Edits to a minibinder against an HTH asnC-type domain-containing protein

The target is an HTH asnC-type domain-containing protein: MKETQILDDLDINLIAILRKDGRAPVAKLSQILGVSRGTVQNRLDRLLSSGAILGFTIRAHHEVEQNLIKAVMMIEVAGKSTSQVIQKLRGLPELTHLHTTNGAWDLVANIQTTTLTEFDRVLRMVRMTPGVINSETSILLSSI

The starting binder is: SAKAVKKRIVRNFARLFDYFSEIQENPKEEAEIYVEKARRLIRETREIFERHYSFFSGEERNFIERLLKAFAELAEELRRAKNQ

In silico complex, binder last:
Amino acid sequence: MKETQILDDLDINLIAILRKDGRAPVAKLSQILGVSRGTVQNRLDRLLSSGAILGFTIRAHHEVEQNLIKAVMMIEVAGKSTSQVIQKLRGLPELTHLHTTNGAWDLVANIQTTTLTEFDRVLRMVRMTPGVINSETSILLSSI
Amino acid sequence: SAKAVKKRIVRNFARLFDYFSEIQENPKEEAEIYVEKARRLIRETREIFERHYSFFSGEERNFIERLLKAFAELAEELRRAKNQ
Repeated sequence: MKETQILDDLDINLIAILRKDGRAPVAKLSQILGVSRGTVQNRLDRLLSSGAILGFTIRAHHEVEQNLIKAVMMIEVAGKSTSQVIQKLRGLPELTHLHTTNGAWDLVANIQTTTLTEFDRVLRMVRMTPGVINSETSILLSSI
Repeated sequence: SAKAVKKRIVRNFARLFDYFSEIQENPKEEAEIYVEKARRLIRETREIFERHYSFFSGEERNFIERLLKAFAELAEELRRAKNQ
């Protein structure tokens, strides 16, 4: 995060409503929050420009996303290389999430691509990353 | 069981990526061995899927059919790249 802002109660409540309904119209937000429409718009603009709100997205039913290839990858990393491997892997946008874990594996990654060719490329890039000893990948057949 | 069949299919997909790595890392003559192994595993996985078709949801069927086709296409693409 490039800049830290102090959020007041109005900002927090505005964000909370938008998390549930990102298309809530300004009139509805104004009514719920008890402030003018102009105030809502100014706050929303400020939250977006400051980076407090990064953006809006959709959640789609898994049937709509059938063209995506999703997988979980377990990654073993050489002793003191974990932070260096994490830094490198964060540069791969196809790794939608990256987690540390305890046990036989050191990292868990969620992978998402649109084609198998891109998926294969990402697997090779992970395996070629210095410090990665081993990896195992499980393609997800469906989401529940 | 349906669980065991699904696990086998997913493990076969992981093995296919290992074969693809071998195709890309080896010279033409050695790579061809891995191309044939990949083709055989794709065929074997398709047979397992078809034999147990009723175990899979419509979503799973569509995905597995698409993925098996994509694996076959990628294997052939990698073979052609080695021949050039």

All structures and changes in binding described here are computed predictions, not laboratory measurements.

Problem. Is Q24→D/A70→F predicted to make the starting design a better binder?

Solution. No, a far worse one. Binder Q24, on helix 1, hydrogen-bonds to target D120 and R124, while binder A70, on helix 3, rests against target L116. The candidate cannot be placed reliably on the target. Aspartate may repel D120, or phenylalanine may crowd L116. The starting design remains the current lead.

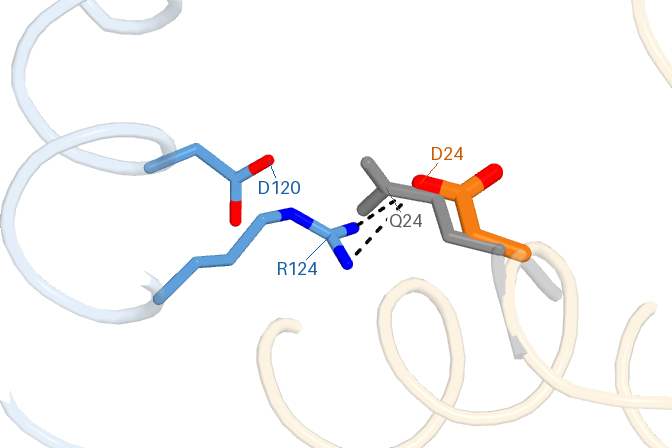
Binder Q24→D near target D120 and R124, with the old side chain gray, the new one orange and target residues blue. In every panel, a dashed line is a polar contact in that particular model; the text goes by what most predictions agree on, which may be fewer bonds.

Problem. Is predicted binding lost with E60→L?

Solution. Yes, it declines sharply. Binder E60, on helix 3, lies against target L141. Leucine might seem a natural partner there, yet no dependable complex emerges, so the glutamate's charge or polarity may matter in a way this contact does not reveal. E60 stays.

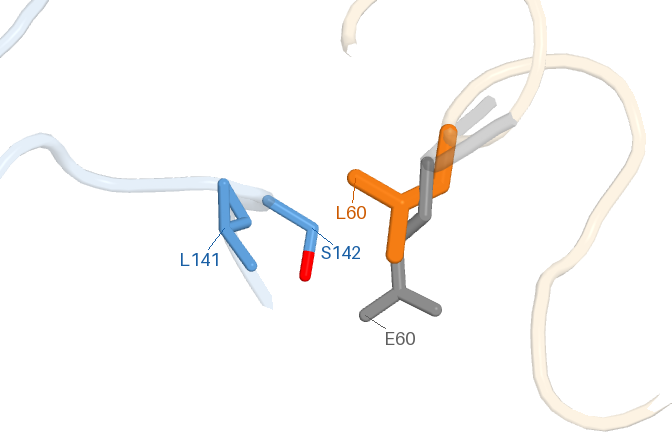
Binder E60→L beside target L141 and S142.

Problem. Does K6→I/E59→T/A70→Y weaken modelled binding?

Solution. Yes, greatly. In the current lead, K6 touches target L141, E59 hydrogen-bonds to target H62, and A70 meets target L116. The candidate's placement is uncertain, and it is dropped. An aromatic ring at binder position 70 is again a suspect, though the other edits could be responsible.

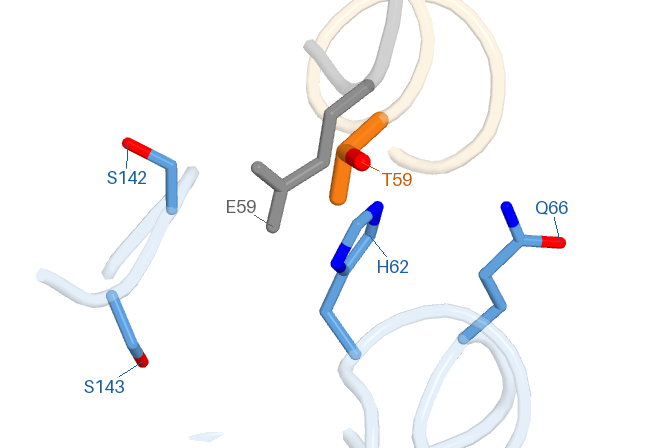
Binder E59→T with target H62, Q66, S142 and S143.

Problem. After F71→N, is the candidate expected to be a worse binder than the current lead?

Solution. Yes, much worse. Binder F71, on helix 3, presses against target L116, and with asparagine no convincing binding arrangement appears. A small polar amide probably cannot replace the ring's hydrophobic packing, so F71 is kept.

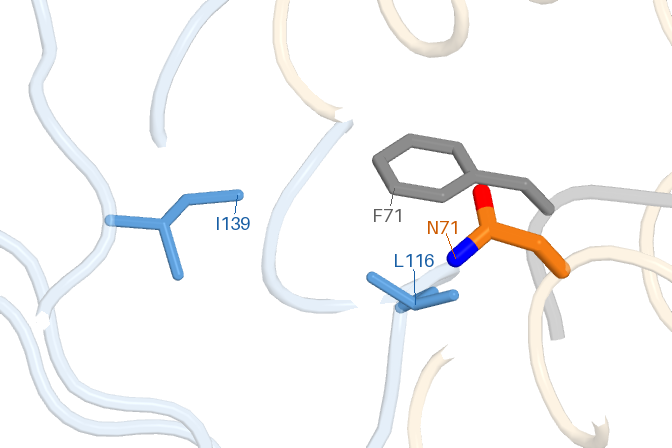
Binder F71→N near target L116 and I139.

Problem. Does F17→Y/D18→E/F63→V make a better binder in the prediction?

Solution. No, a far worse one. Binder F17, on helix 1, nestles among target L116, F119, D120, L123 and I139. Its neighbor D18 forms a salt bridge with target R127, and binder F63 covers target I139 and L141. The candidate has no trustworthy pose and is set aside. Burying a hydroxyl in that mostly nonpolar pocket could be costly, but the edits are not separated.

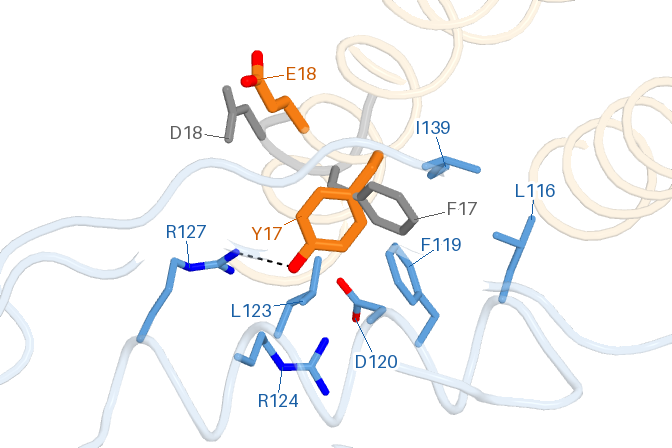
Binder F17→Y/D18→E with target L116, F119, D120, L123, R124, R127 and I139.

Problem. Is computed binding lost with E59→T/R66→S?

Solution. Yes, it falls steeply. From helix 3, binder E59 hydrogen-bonds to target H62, and binder R66 to the backbone of target Q66. The shorter replacements may not reach these partners, although the new complex is too uncertain to tell. Neither edit is kept.

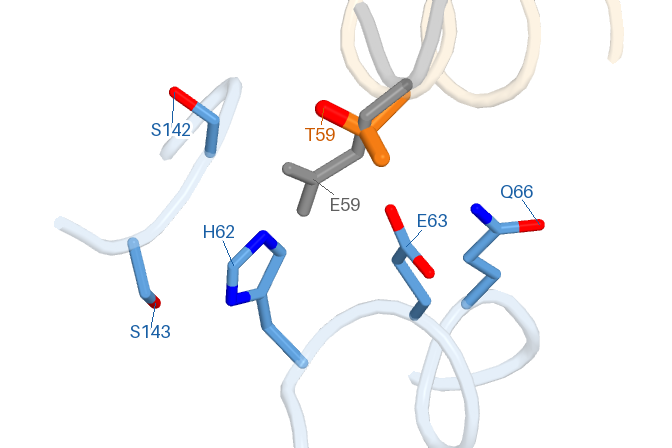
Binder E59→T, overlaid on the current lead's pose, near target H62, E63, Q66, S142 and S143.

Problem. Does D18→Q weaken predicted binding?

Solution. Yes, it does. Binder D18 pairs with the positive charge of target R127, and neutral glutamine cannot form that salt bridge. The candidate's contacts are unresolved, but this lone edit suggests that the charge is useful. D18 stays.

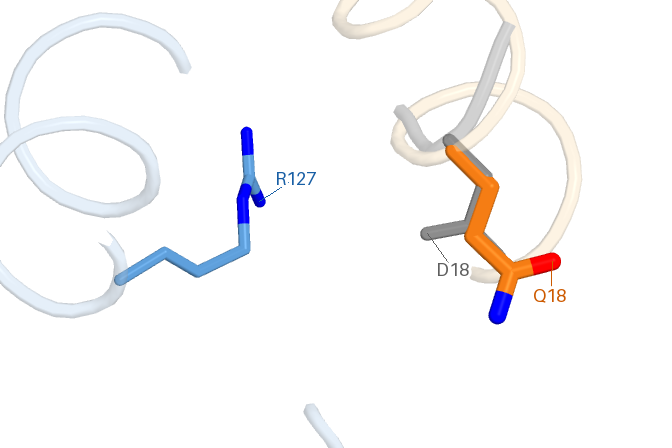
Binder D18→Q beside target R127.

Problem. Is the candidate with L67→V/F71→Y modelled as a worse binder than the current lead?

Solution. Yes, by a wide margin. Binder L67 sits against target L116 and I139, and binder F71 also meets L116. No reliable pose survives the edits, and both are discarded. Valine is shorter and less suited to a helix, while tyrosine adds a polar group; either could disturb this hydrophobic patch.

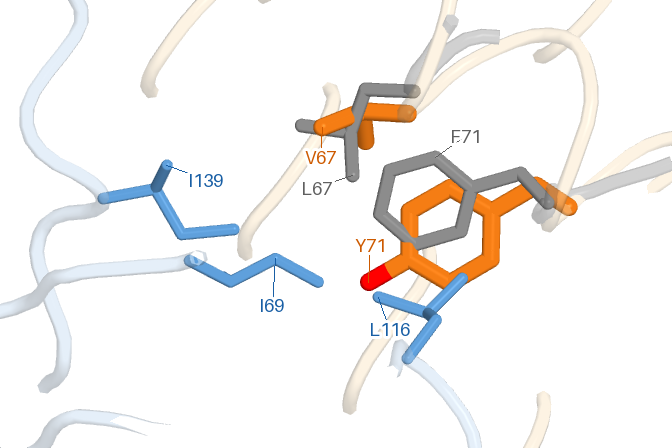
Binder L67→V/F71→Y, overlaid on the current lead's pose, with target I69, L116 and I139.

Problem. Is Q24→R expected to make this a better binder?

Solution. Yes, a far better one. Binder Q24 hydrogen-bonds to target D120 and R124. Arginine instead forms a salt bridge with D120 and still lies along R124. The new attraction apparently outweighs having like charges close together. This candidate becomes the current lead.

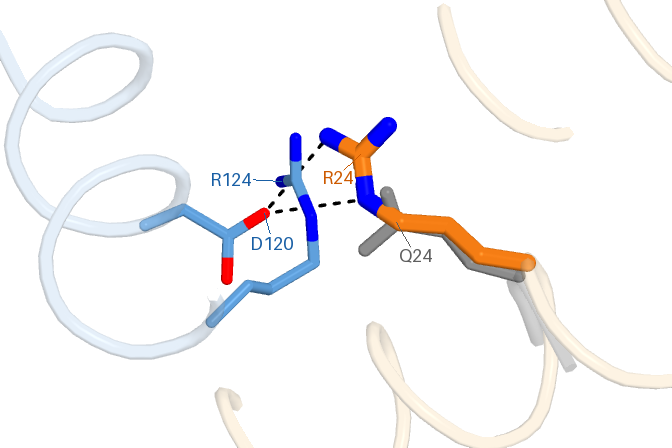
Binder Q24→R with target D120 and R124.

Problem. Is predicted binding lost with V10→N?

Solution. No, it is roughly preserved. Binder V10, on helix 1, touches target S138 and L141. Asparagine keeps the S138 contact, gives up L141 and hydrogen-bonds to the backbone of target I139. The gain plausibly offsets the loss, and the current lead retains V10.

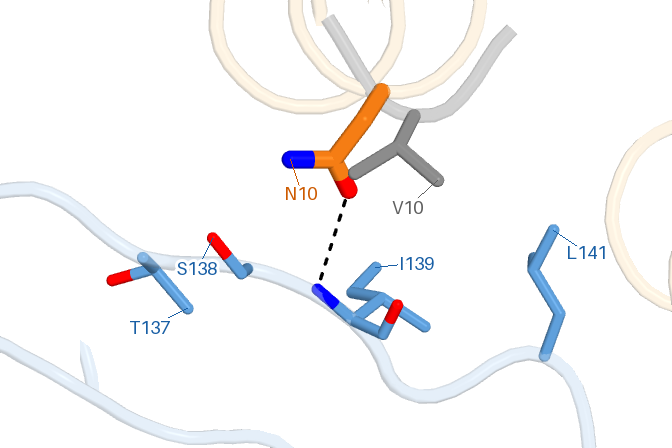
Binder V10→N along target T137, S138, I139 and L141.

Problem. Does F17→E/L74→F weaken computed binding?

Solution. Yes, it does. Glutamate at binder position 17 still touches target F119 and L123, but loses L116 and I139 and brings a negative charge close to D120. On helix 3, binder F74 keeps leucine's contacts with target L116 and D120 and adds T117. Binder E60 also gains target S142, and binder R66 a hydrogen bond to target N67. The acid in the pocket is the likelier culprit, though it is not tested alone. Both edits are dropped.

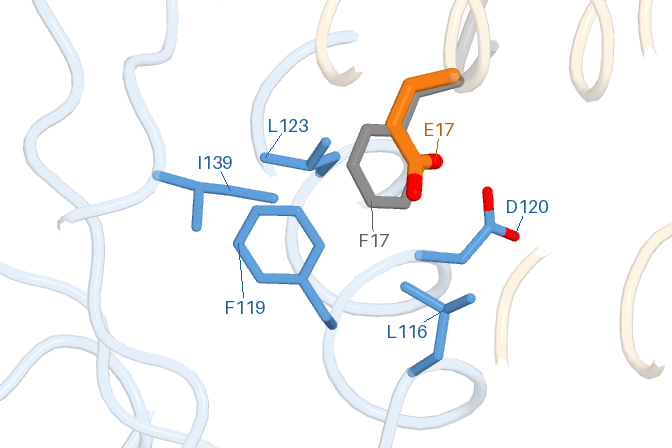
Binder F17→E among target L116, F119, D120, L123 and I139.

Problem. After E25→D, is the candidate predicted to bind worse than the current lead?

Solution. No, about the same. Neither acid at this helix 1 position makes a lasting contact with the target, which probably explains the indifference. The edit is not adopted here.

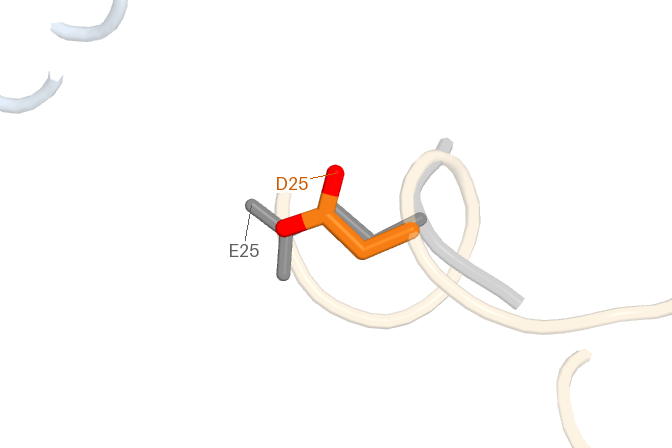
Binder E25→D, with no target residue near enough to be drawn.

Problem. Does V10→W/L67→K make a better binder in the model?

Solution. No, a much worse one. In the current lead, V10 meets target S138 and L141, and L67 now lies against target I69 and I139. The candidate finds no credible placement and is rejected. Tryptophan may be too bulky, or lysine may bury a charge between the isoleucines.

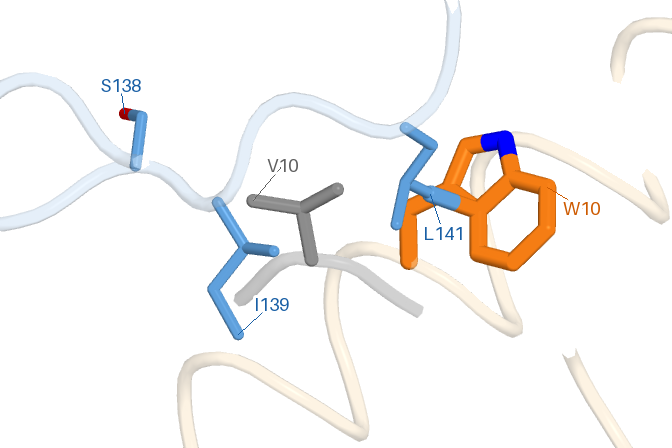
Binder V10→W near target S138, I139 and L141.

Problem. Is modelled binding lost with F63→K/I64→V/L74→Y?

Solution. No, it improves. Binder F63 contacts target I69, I139 and L141; lysine keeps only L141 of these, but hydrogen-bonds to the backbone of target Q66 and L68. Binder V64 touches target L141 as isoleucine does. Binder Y74 retains target L116 and D120, adds T117 and hydrogen-bonds to D120.

Elsewhere, binder E59 gains a hydrogen bond to the backbone of target S143 and binder R66 one to target N67, while binder K6 leaves target L141. Lysine and tyrosine both combine a nonpolar body with a polar tip, which may suit the rim of a hydrophobic patch, but no single edit can take the credit. All three pass into the current lead.

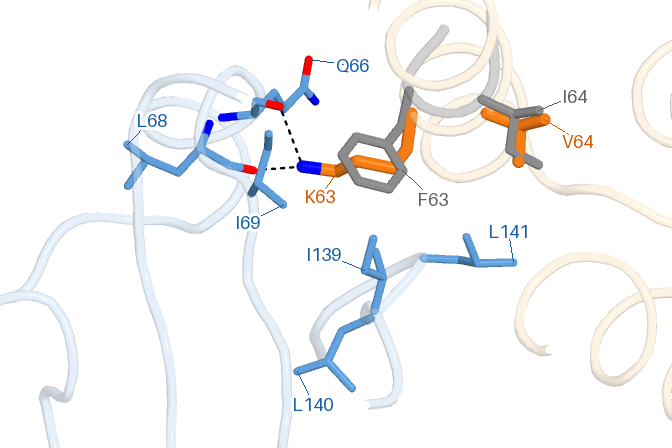
Binder F63→K/I64→V with target Q66, L68, I69, I139, L140 and L141.

Problem. Does R24→Q/E25→D weaken predicted binding?

Solution. No, it strengthens it. Binder position 24 trades its salt bridge with target D120 for a hydrogen bond, and still lies against target R124, now without a competing positive charge. Binder position 25, previously unengaged, forms a salt bridge with R124, and binder S21 hydrogen-bonds to it too.

Recall that glutamine trails arginine in the starting background, and that E25→D changes little beside binder R24. The edits may therefore cooperate, with removal of the arginine letting target R124 approach binder D25, although the intervening helix 3 edits could also matter. This candidate becomes the current lead.

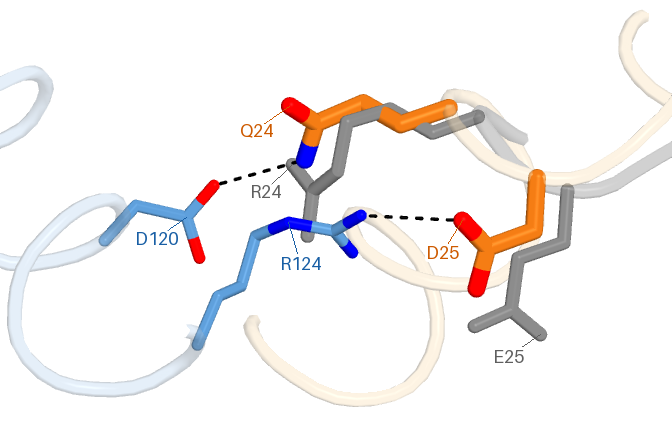
Binder R24→Q/E25→D beside target D120 and R124.

Problem. Is the candidate with F17→I/L67→R expected to bind worse than the current lead?

Solution. Yes, far worse. Binder F17 fills the pocket around target F119 and L123, and binder L67 covers target I69 and I139. The candidate cannot be positioned with any certainty. Isoleucine may underfill the pocket, and arginine may put a charge against a nonpolar surface. Neither is carried forward.

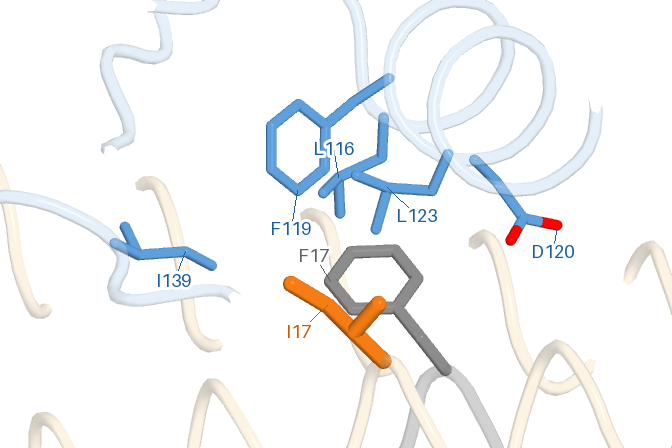
Binder F17→I among target L116, F119, D120, L123 and I139.

Problem. Is E60→D/A70→I/F71→M computed to make a better binder?

Solution. No, a far worse one. Binder position 60 exchanges its contact with target L141 for hydrogen bonds to S142. Binder I70 adds target I69 to alanine's L116 contact, and binder M71 still touches L116. Meanwhile, binder E59 and K63 lose their hydrogen bonds to the backbone of target S143 and Q66 respectively, and binder L67 loses target I69. This suggests that helix 3 sits less well, without showing which edit is responsible. The current lead stands.

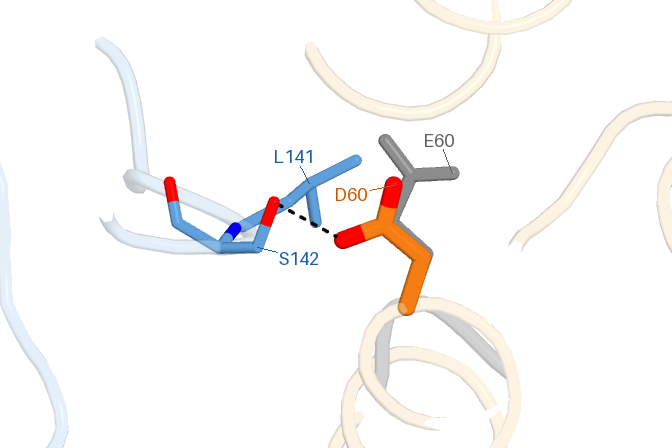
Binder E60→D beside target L141 and S142.

The best design overall carries E25→D/F63→K/I64→V/L74→Y and is predicted to bind far better than the start, with a confidently modelled interface. Its sequence is: SAKAVKKRIVRNFARLFDYFSEIQDNPKEEAEIYVEKARRLIRETREIFERHYSFFSGEERNKVERLLKAFAEYAEELRRAKNQ

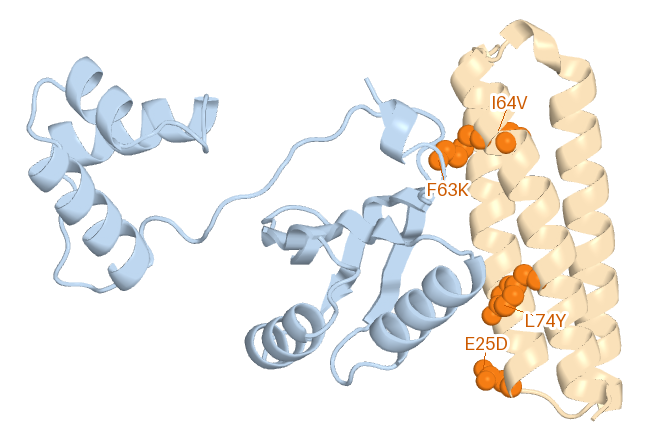
The final complex, with the target pale blue, the binder pale orange and side chains that differ from the start as orange spheres.

What, then, does this target want from a binder? The predictions favor a hydrophobic center. Binder F17 occupies the pocket of target L116, F119, L123 and I139, binder L67 covers target I69 and I139, and binder F71 and a small A70 meet target L116. Binder V10, F13 and V64 extend this surface over target S138, I139 and L141, with asparagine tolerated at position 10.

Around that center, they favor matched polar partners: acids at binder positions 18 and 25 for target R127 and R124, binder S21 for target R124, and binder Q24 and Y74 for target D120. Arginine at position 24 also serves, depending on its surroundings. Long side chains at binder E59, E60, K63 and R66 reach the target's loops, often at the backbone.

The predictions argue against neutralizing binder D18, putting leucine at 60 or putting a small polar residue at 71. Less certainly, because the evidence comes from combined edits, they disfavor replacing binder F17, charging or shortening 67, enlarging 70, shortening 59 and 66, and placing an acid at 24 next to target D120.